The surface that this nanobody covered on its target, a DUF5615 domain-containing protein from Alphaproteobacteria, was a patchwork of helices, strands and loops, with hydrophobic side chains lying among polar and charged ones.

Target sequence: MSRRKSSIPFFTDNDVPDDVGRFLWDSGHDVTRLRDVMLDSSADPVVAAACRQQGLVLITHNVKHFRAIVRDHEVTRGQVDTLNRIEMGCKQIRSKARMEAALSLIEAEWARAEAQKTGMRIWIGDEVIRIHR

Starting nanobody: QLQLVESGGGLVQPGGSLRLSCEASGFDFRFYGAGWYRQAPGKQRELVAYINVLSETSYADSVKGRFTISRDNAKNTVYLQMNSLRPEDTAIYYCAKEEKGYDGSSIWYWGKGTPVTVSS

All structures and binding changes here came from computation, not measurement. Residues are numbered sequentially along each chain, not by an antibody scheme. Each design was made by mutating the template, meaning the best binder so far.

The first design combined L54→V in CDR2 with Y102→N in CDR3. L54 had rested against target F11, V37 and A50, while Y102 had hydrogen-bonded to the target's D18 backbone and lain against its G21, R22, W25, V31 and R33. The pair left the nanobody a weaker predicted binder. No reliable pose emerged; shrinking either side chain could have cost contact.

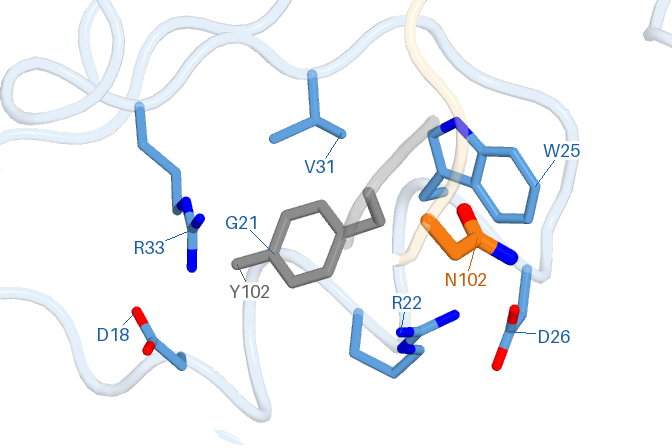
Y102→N laid onto the template's pose near target D18, W25 and R33, with the old side chain gray, the new one orange and target residues blue. In every panel, a dashed line is a polar contact in that particular model; the text counts only contacts that most of the models share.

S105→D changed a CDR3 serine with no lasting target contact. Carrying it, the binder was predicted to bind like the template, which was retained. The aspartate found no steady partner either, and a new salt bridge between binder D103 and target R22 brought no evident benefit.

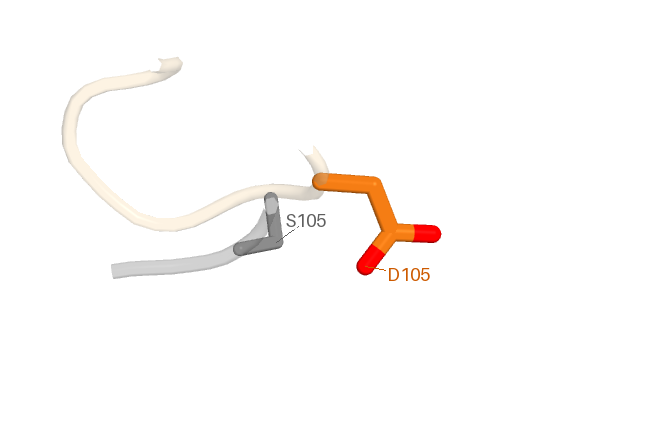
S105→D, with no target residue near enough to draw.

Y102→T replaced only the tyrosine lying against target R22, W25 and their neighbours. The result was a decline in computed binding, with no dependable pose. Threonine has a hydroxyl too, but is probably too short to span the surface that the ring covered.

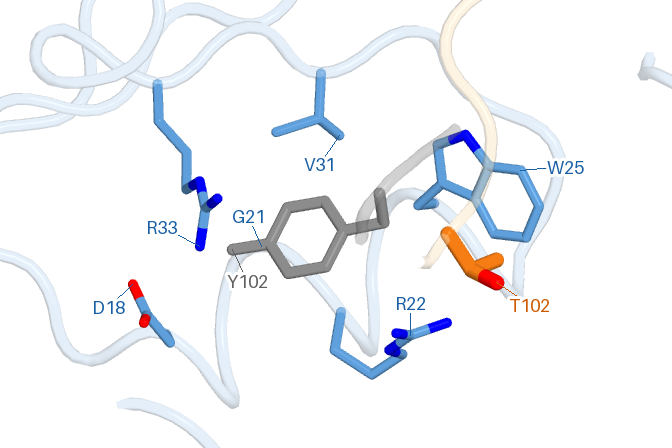
Y102→T laid onto the template's pose near target D18, R22 and W25.

F31→T, in CDR1, removed a ring from target P9, G55 and L56, while Y102→N removed the one beside target W25. Together they weakened predicted binding. The binder could not be placed with confidence, and the cost of losing F31 could not be separated from that of losing Y102.

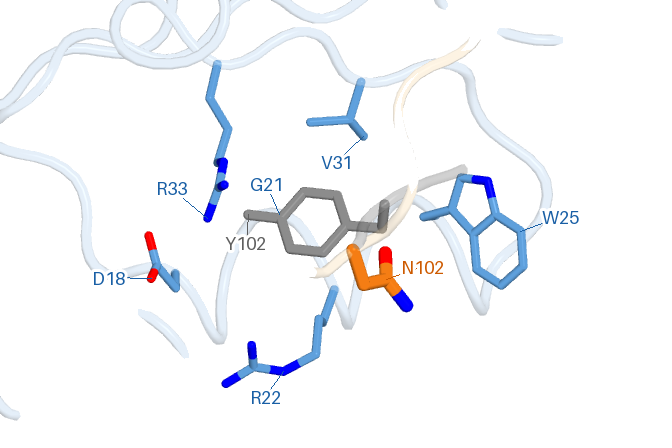
Y102→N among target D18, G21, R22, W25, V31 and R33.

K100→Y altered a CDR3 lysine that grazed target W25, and Y102→M replaced the ring packed against that same residue. These mutations left a weaker binder in the model, without a trustworthy pose. Apparently a flexible hydrophobic side chain, even with a new tyrosine nearby, could not stand in for Y102.

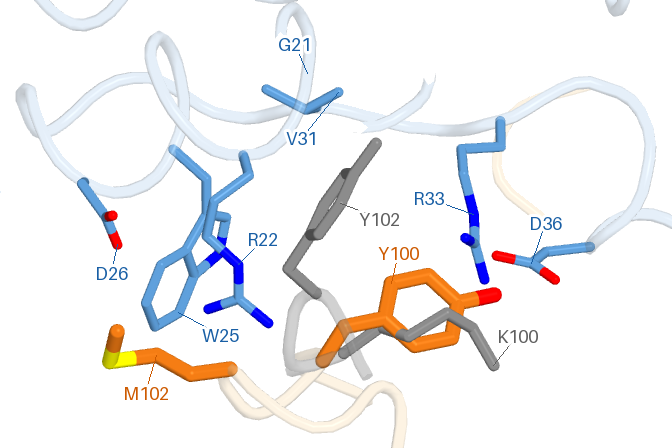
Y102→M and K100→Y laid onto the template's pose near target R22, W25 and R33.

F31→Y added a hydroxyl to the ring on target P9, G55 and L56, and D103→A trimmed a CDR3 aspartate with no steady partner. Carrying both, the binder was predicted to bind better and became the template. Y31 kept the same packing, while A103 brushed target R33 and D36. The contacts did not reveal which mutation helped.

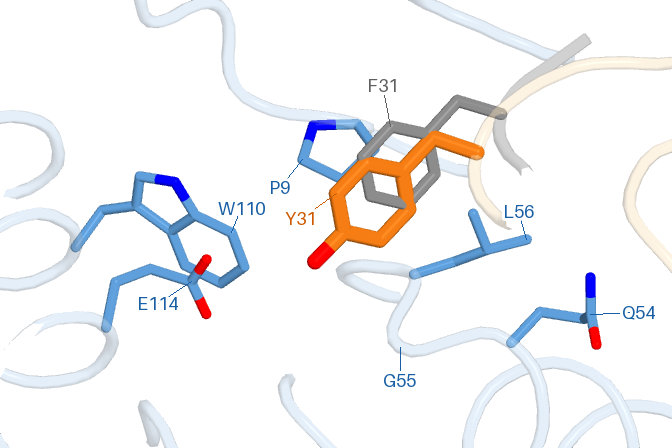
F31→Y near target P9, G55, L56, W110 and E114.

Next came Y32→N with A103→Y. In CDR1, Y32 had packed against and hydrogen-bonded to target D30; A103 had only skimmed target R33 and D36. Introducing the pair produced a decline in predicted binding. Y103 settled against target R22, but N32 held no steady contact, suggesting that the new packing did not repay the loss at target D30.

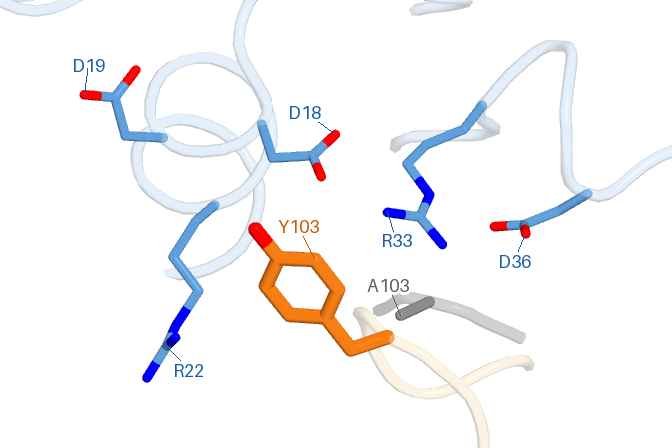
A103→Y near target D18, D19, R22, R33 and D36.

L54→Y enlarged the leucine on target F11, V37 and A50, and E99→D shortened a CDR3 glutamate that formed a salt bridge with target R3. The combination greatly weakened modelled binding and gave no reliable pose. Tyrosine may have crowded the hydrophobic patch, and aspartate may have fallen short of the arginine.

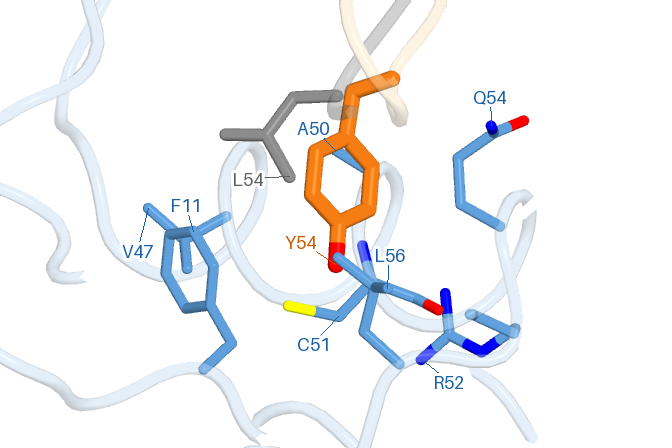
L54→Y laid onto the template's pose near target F11, A50 and L56.

The following design paired L54→Y, at that same patch, with G101→Y, at a CDR3 glycine just touching target W25. This left a far weaker predicted binder, again with its placement uncertain. The shared L54→Y was the natural suspect, although it was never tested alone.

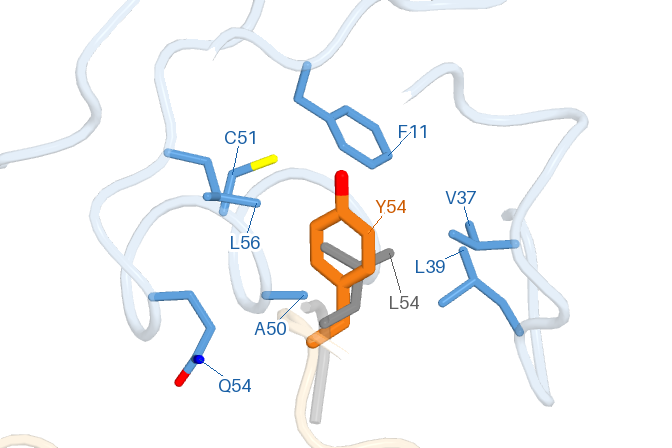
L54→Y laid onto the template's pose near target F11, V37 and A50.

R30→N changed a CDR1 arginine that leaned on target Q54 and hydrogen-bonded to it through its own backbone. Alongside it, A103→D restored aspartate where alanine had grazed target R33 and D36. With both, the binder bound better in the model and became the template. N30 kept the backbone bond and added one to the backbone of target Q54, D103 brushed target R33, and binder framework residue L2 met target M1. Asparagine's short amide suits bonding to a nearby backbone, a plausible but unisolated source of the gain.

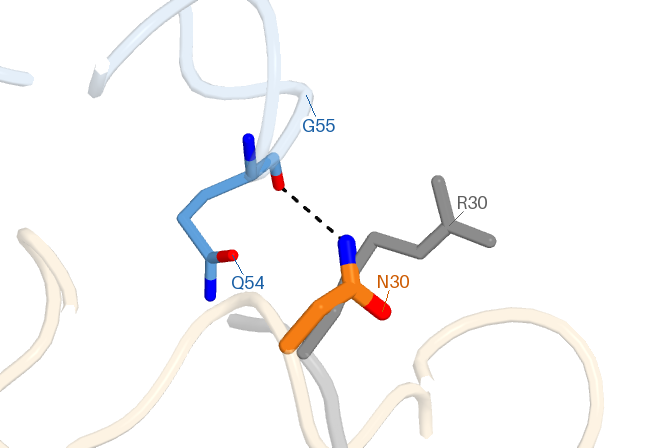
R30→N beside target Q54 and G55.

G101→K and D103→N changed residues in faint contact with target W25 and R33, respectively. They brought no real shift in predicted binding, so the template stayed. K101 lay against target W25 and N103 still grazed target R33; the extra packing seemingly counted for little.

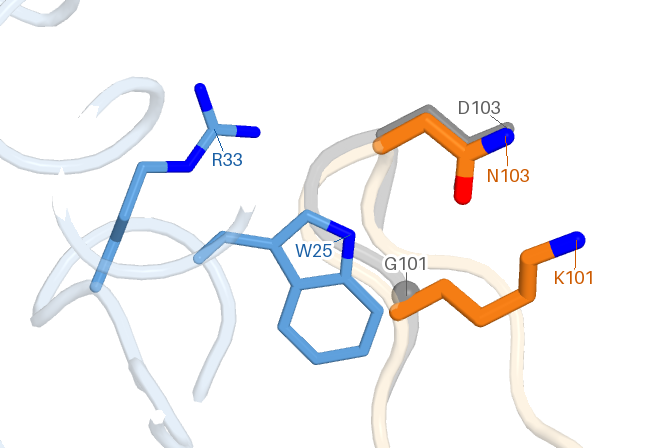
G101→K and D103→N beside target W25 and R33.

Y102→V replaced a tyrosine that, in this template, hydrogen-bonded to the backbones of target D18 and R22, bonded through its own backbone to target R33, and covered the patch around target W25. This single mutation sharply weakened predicted binding, leaving no credible pose. Valine is hydrophobic, but presumably lacked the necessary reach, flat face and polar tip.

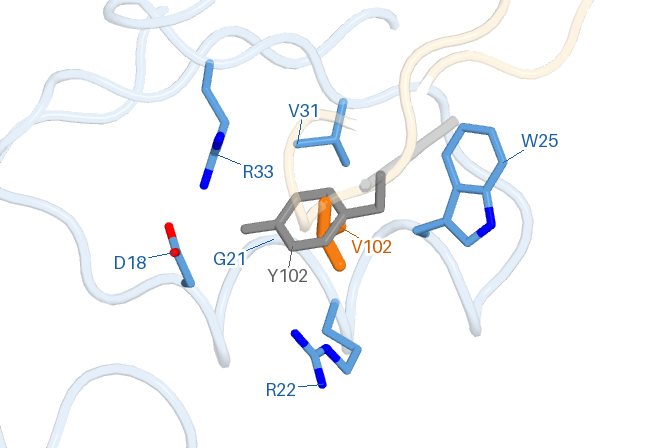
Y102→V among target D18, G21, R22, W25, V31 and R33.

T57→P put proline at a CDR2 position without steady target contact. It left an about equally good predicted binder and was not kept. P57 also stayed off the target, and binder L2 lost its contact with target M1, which therefore seemed dispensable.

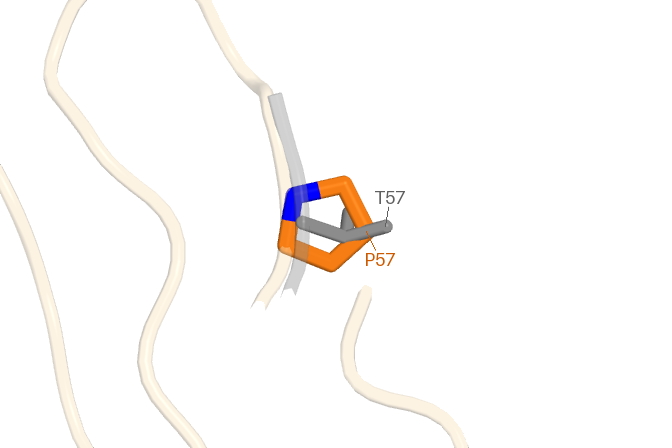
T57→P, with no target residue close enough to show.

I107→S exchanged a CDR3 isoleucine, also lacking a steady target partner, for a small polar residue. Carrying it, the binder was computed to bind better and became the template. S107 made no lasting contact itself, but binder Y102 gained a hydrogen bond to target D18, while binder L2 left target M1. The effect was probably indirect, perhaps through how CDR3 sat.

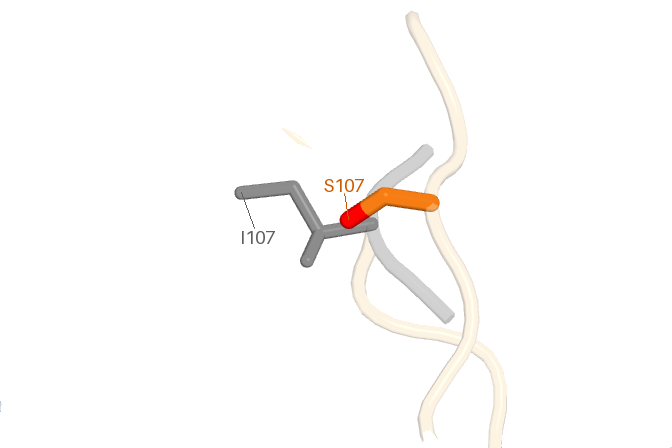
I107→S, with no target residue within drawing range.

N30→R replaced the asparagine bonded to target Q54, and Y102→F removed the hydroxyl from a residue hydrogen-bonded to target D18, R22 and R33. What followed was a decline in predicted binding. F102 kept the packing but none of the hydrogen bonds, and R30 gave up the bond to the target's Q54 backbone. Elsewhere, binder N73 lost a bond to the target's Q53 backbone, and binder D28 no longer sat near target E114. Lost hydrogen bonding was the likely cost, though either mutation could have been responsible.

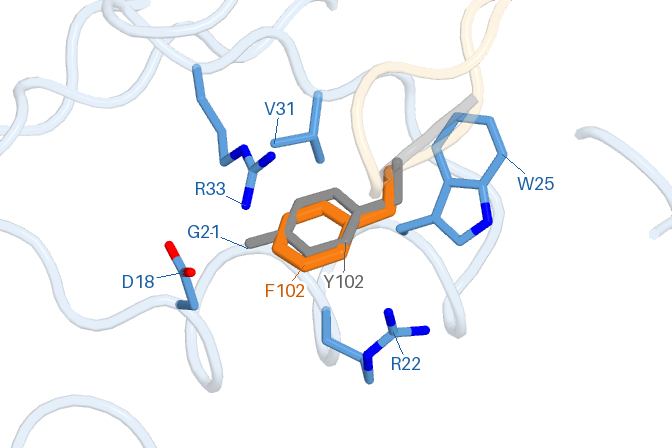
Y102→F among target D18, G21, R22, W25, V31 and R33.

D28→R reversed a CDR1 negative charge lying near the likewise negative target E114, and E56→I replaced a CDR2 glutamate resting on target L39. Together they strengthened predicted binding, and both entered the template. R28 had no steady partner, I56 packed against target M38, and binder S55 lost a hydrogen bond to target Q54. Relief of repulsion, a better hydrophobic match, or both could explain the gain.

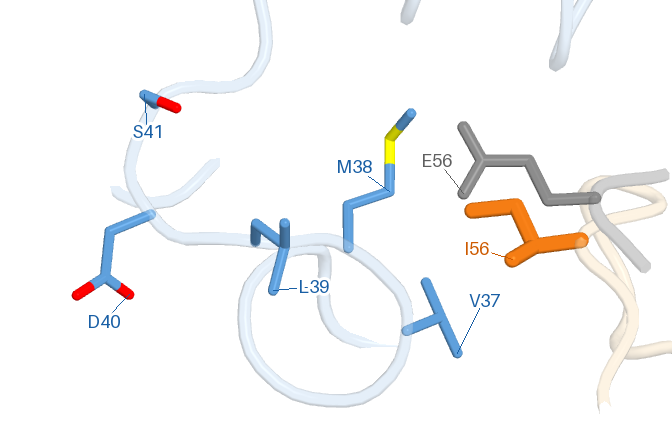
E56→I near target V37, M38, L39, D40 and S41.

Y32→A removed the ring and hydroxyl that engaged target D30, while G101→V enlarged the glycine at the edge of target W25. They left the nanobody a weaker binder by prediction. V101 still only grazed the tryptophan, and A32 lost hold of the aspartate. As with Y32→N, the missing tyrosine was the likelier cause, though neither design isolated it.

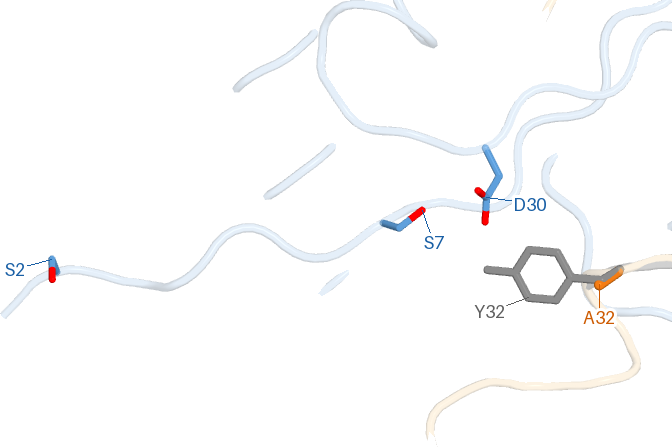
Y32→A near target S2, S7 and D30.

N30→R and Y102→F were then applied to the newer template, where N30 bonded to target Q54 and Y102 to target D18. Carrying them, the binder was predicted to bind far worse. F102 kept its packing without hydrogen bonds, whereas R30 bonded to the backbones of target Q53 and Q54, and binder Y31 and N52 gained packing on target L56 and V37, respectively. That pattern pointed toward the missing hydroxyl, without proving it or explaining the larger drop.

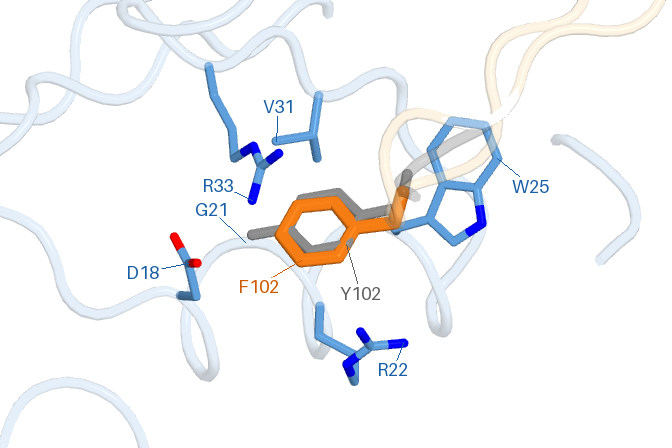
Y102→F beside target D18, R22, W25 and R33.

The best design overall carried D28→R, R30→N, F31→Y, E56→I and I107→S. It was predicted to bind far better than the starting nanobody, with a confidently modelled interface.

Its sequence: QLQLVESGGGLVQPGGSLRLSCEASGFRFNYYGAGWYRQAPGKQRELVAYINVLSITSYADSVKGRFTISRDNAKNTVYLQMNSLRPEDTAIYYCAKEEKGYDGSSSWYWGKGTPVTVSS

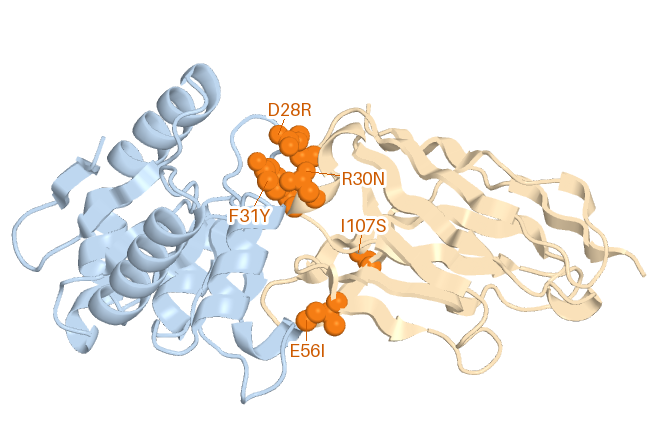
The whole final complex, with the target pale blue, the binder pale orange and the side chains that differ from the start as orange spheres.

What the predictions favored most clearly was tyrosine at binder position 102, its ring against target G21, R22, W25, V31 and R33 and its hydroxyl available to target D18. In CDR2 they favored aliphatic side chains: V53 on target T32 and L56, L54 on target F11, V37, M38 and A50, and I56 on target M38. In CDR1 the preferred arrangement had an aromatic ring at 31 over target P9 and G55, tyrosine at 32 on target D30, and asparagine at 30 bonding to target Q54, as binder framework residue N73 also did. Serine was preferred to isoleucine at binder position 107, despite making no steady contact.

The predictions argued against replacing binder Y102, since every design that did so fared worse. On the less direct evidence of paired mutations, they also discouraged a bulky ring at binder position 54, a small side chain at 32, and a negative charge at 28 facing target E114.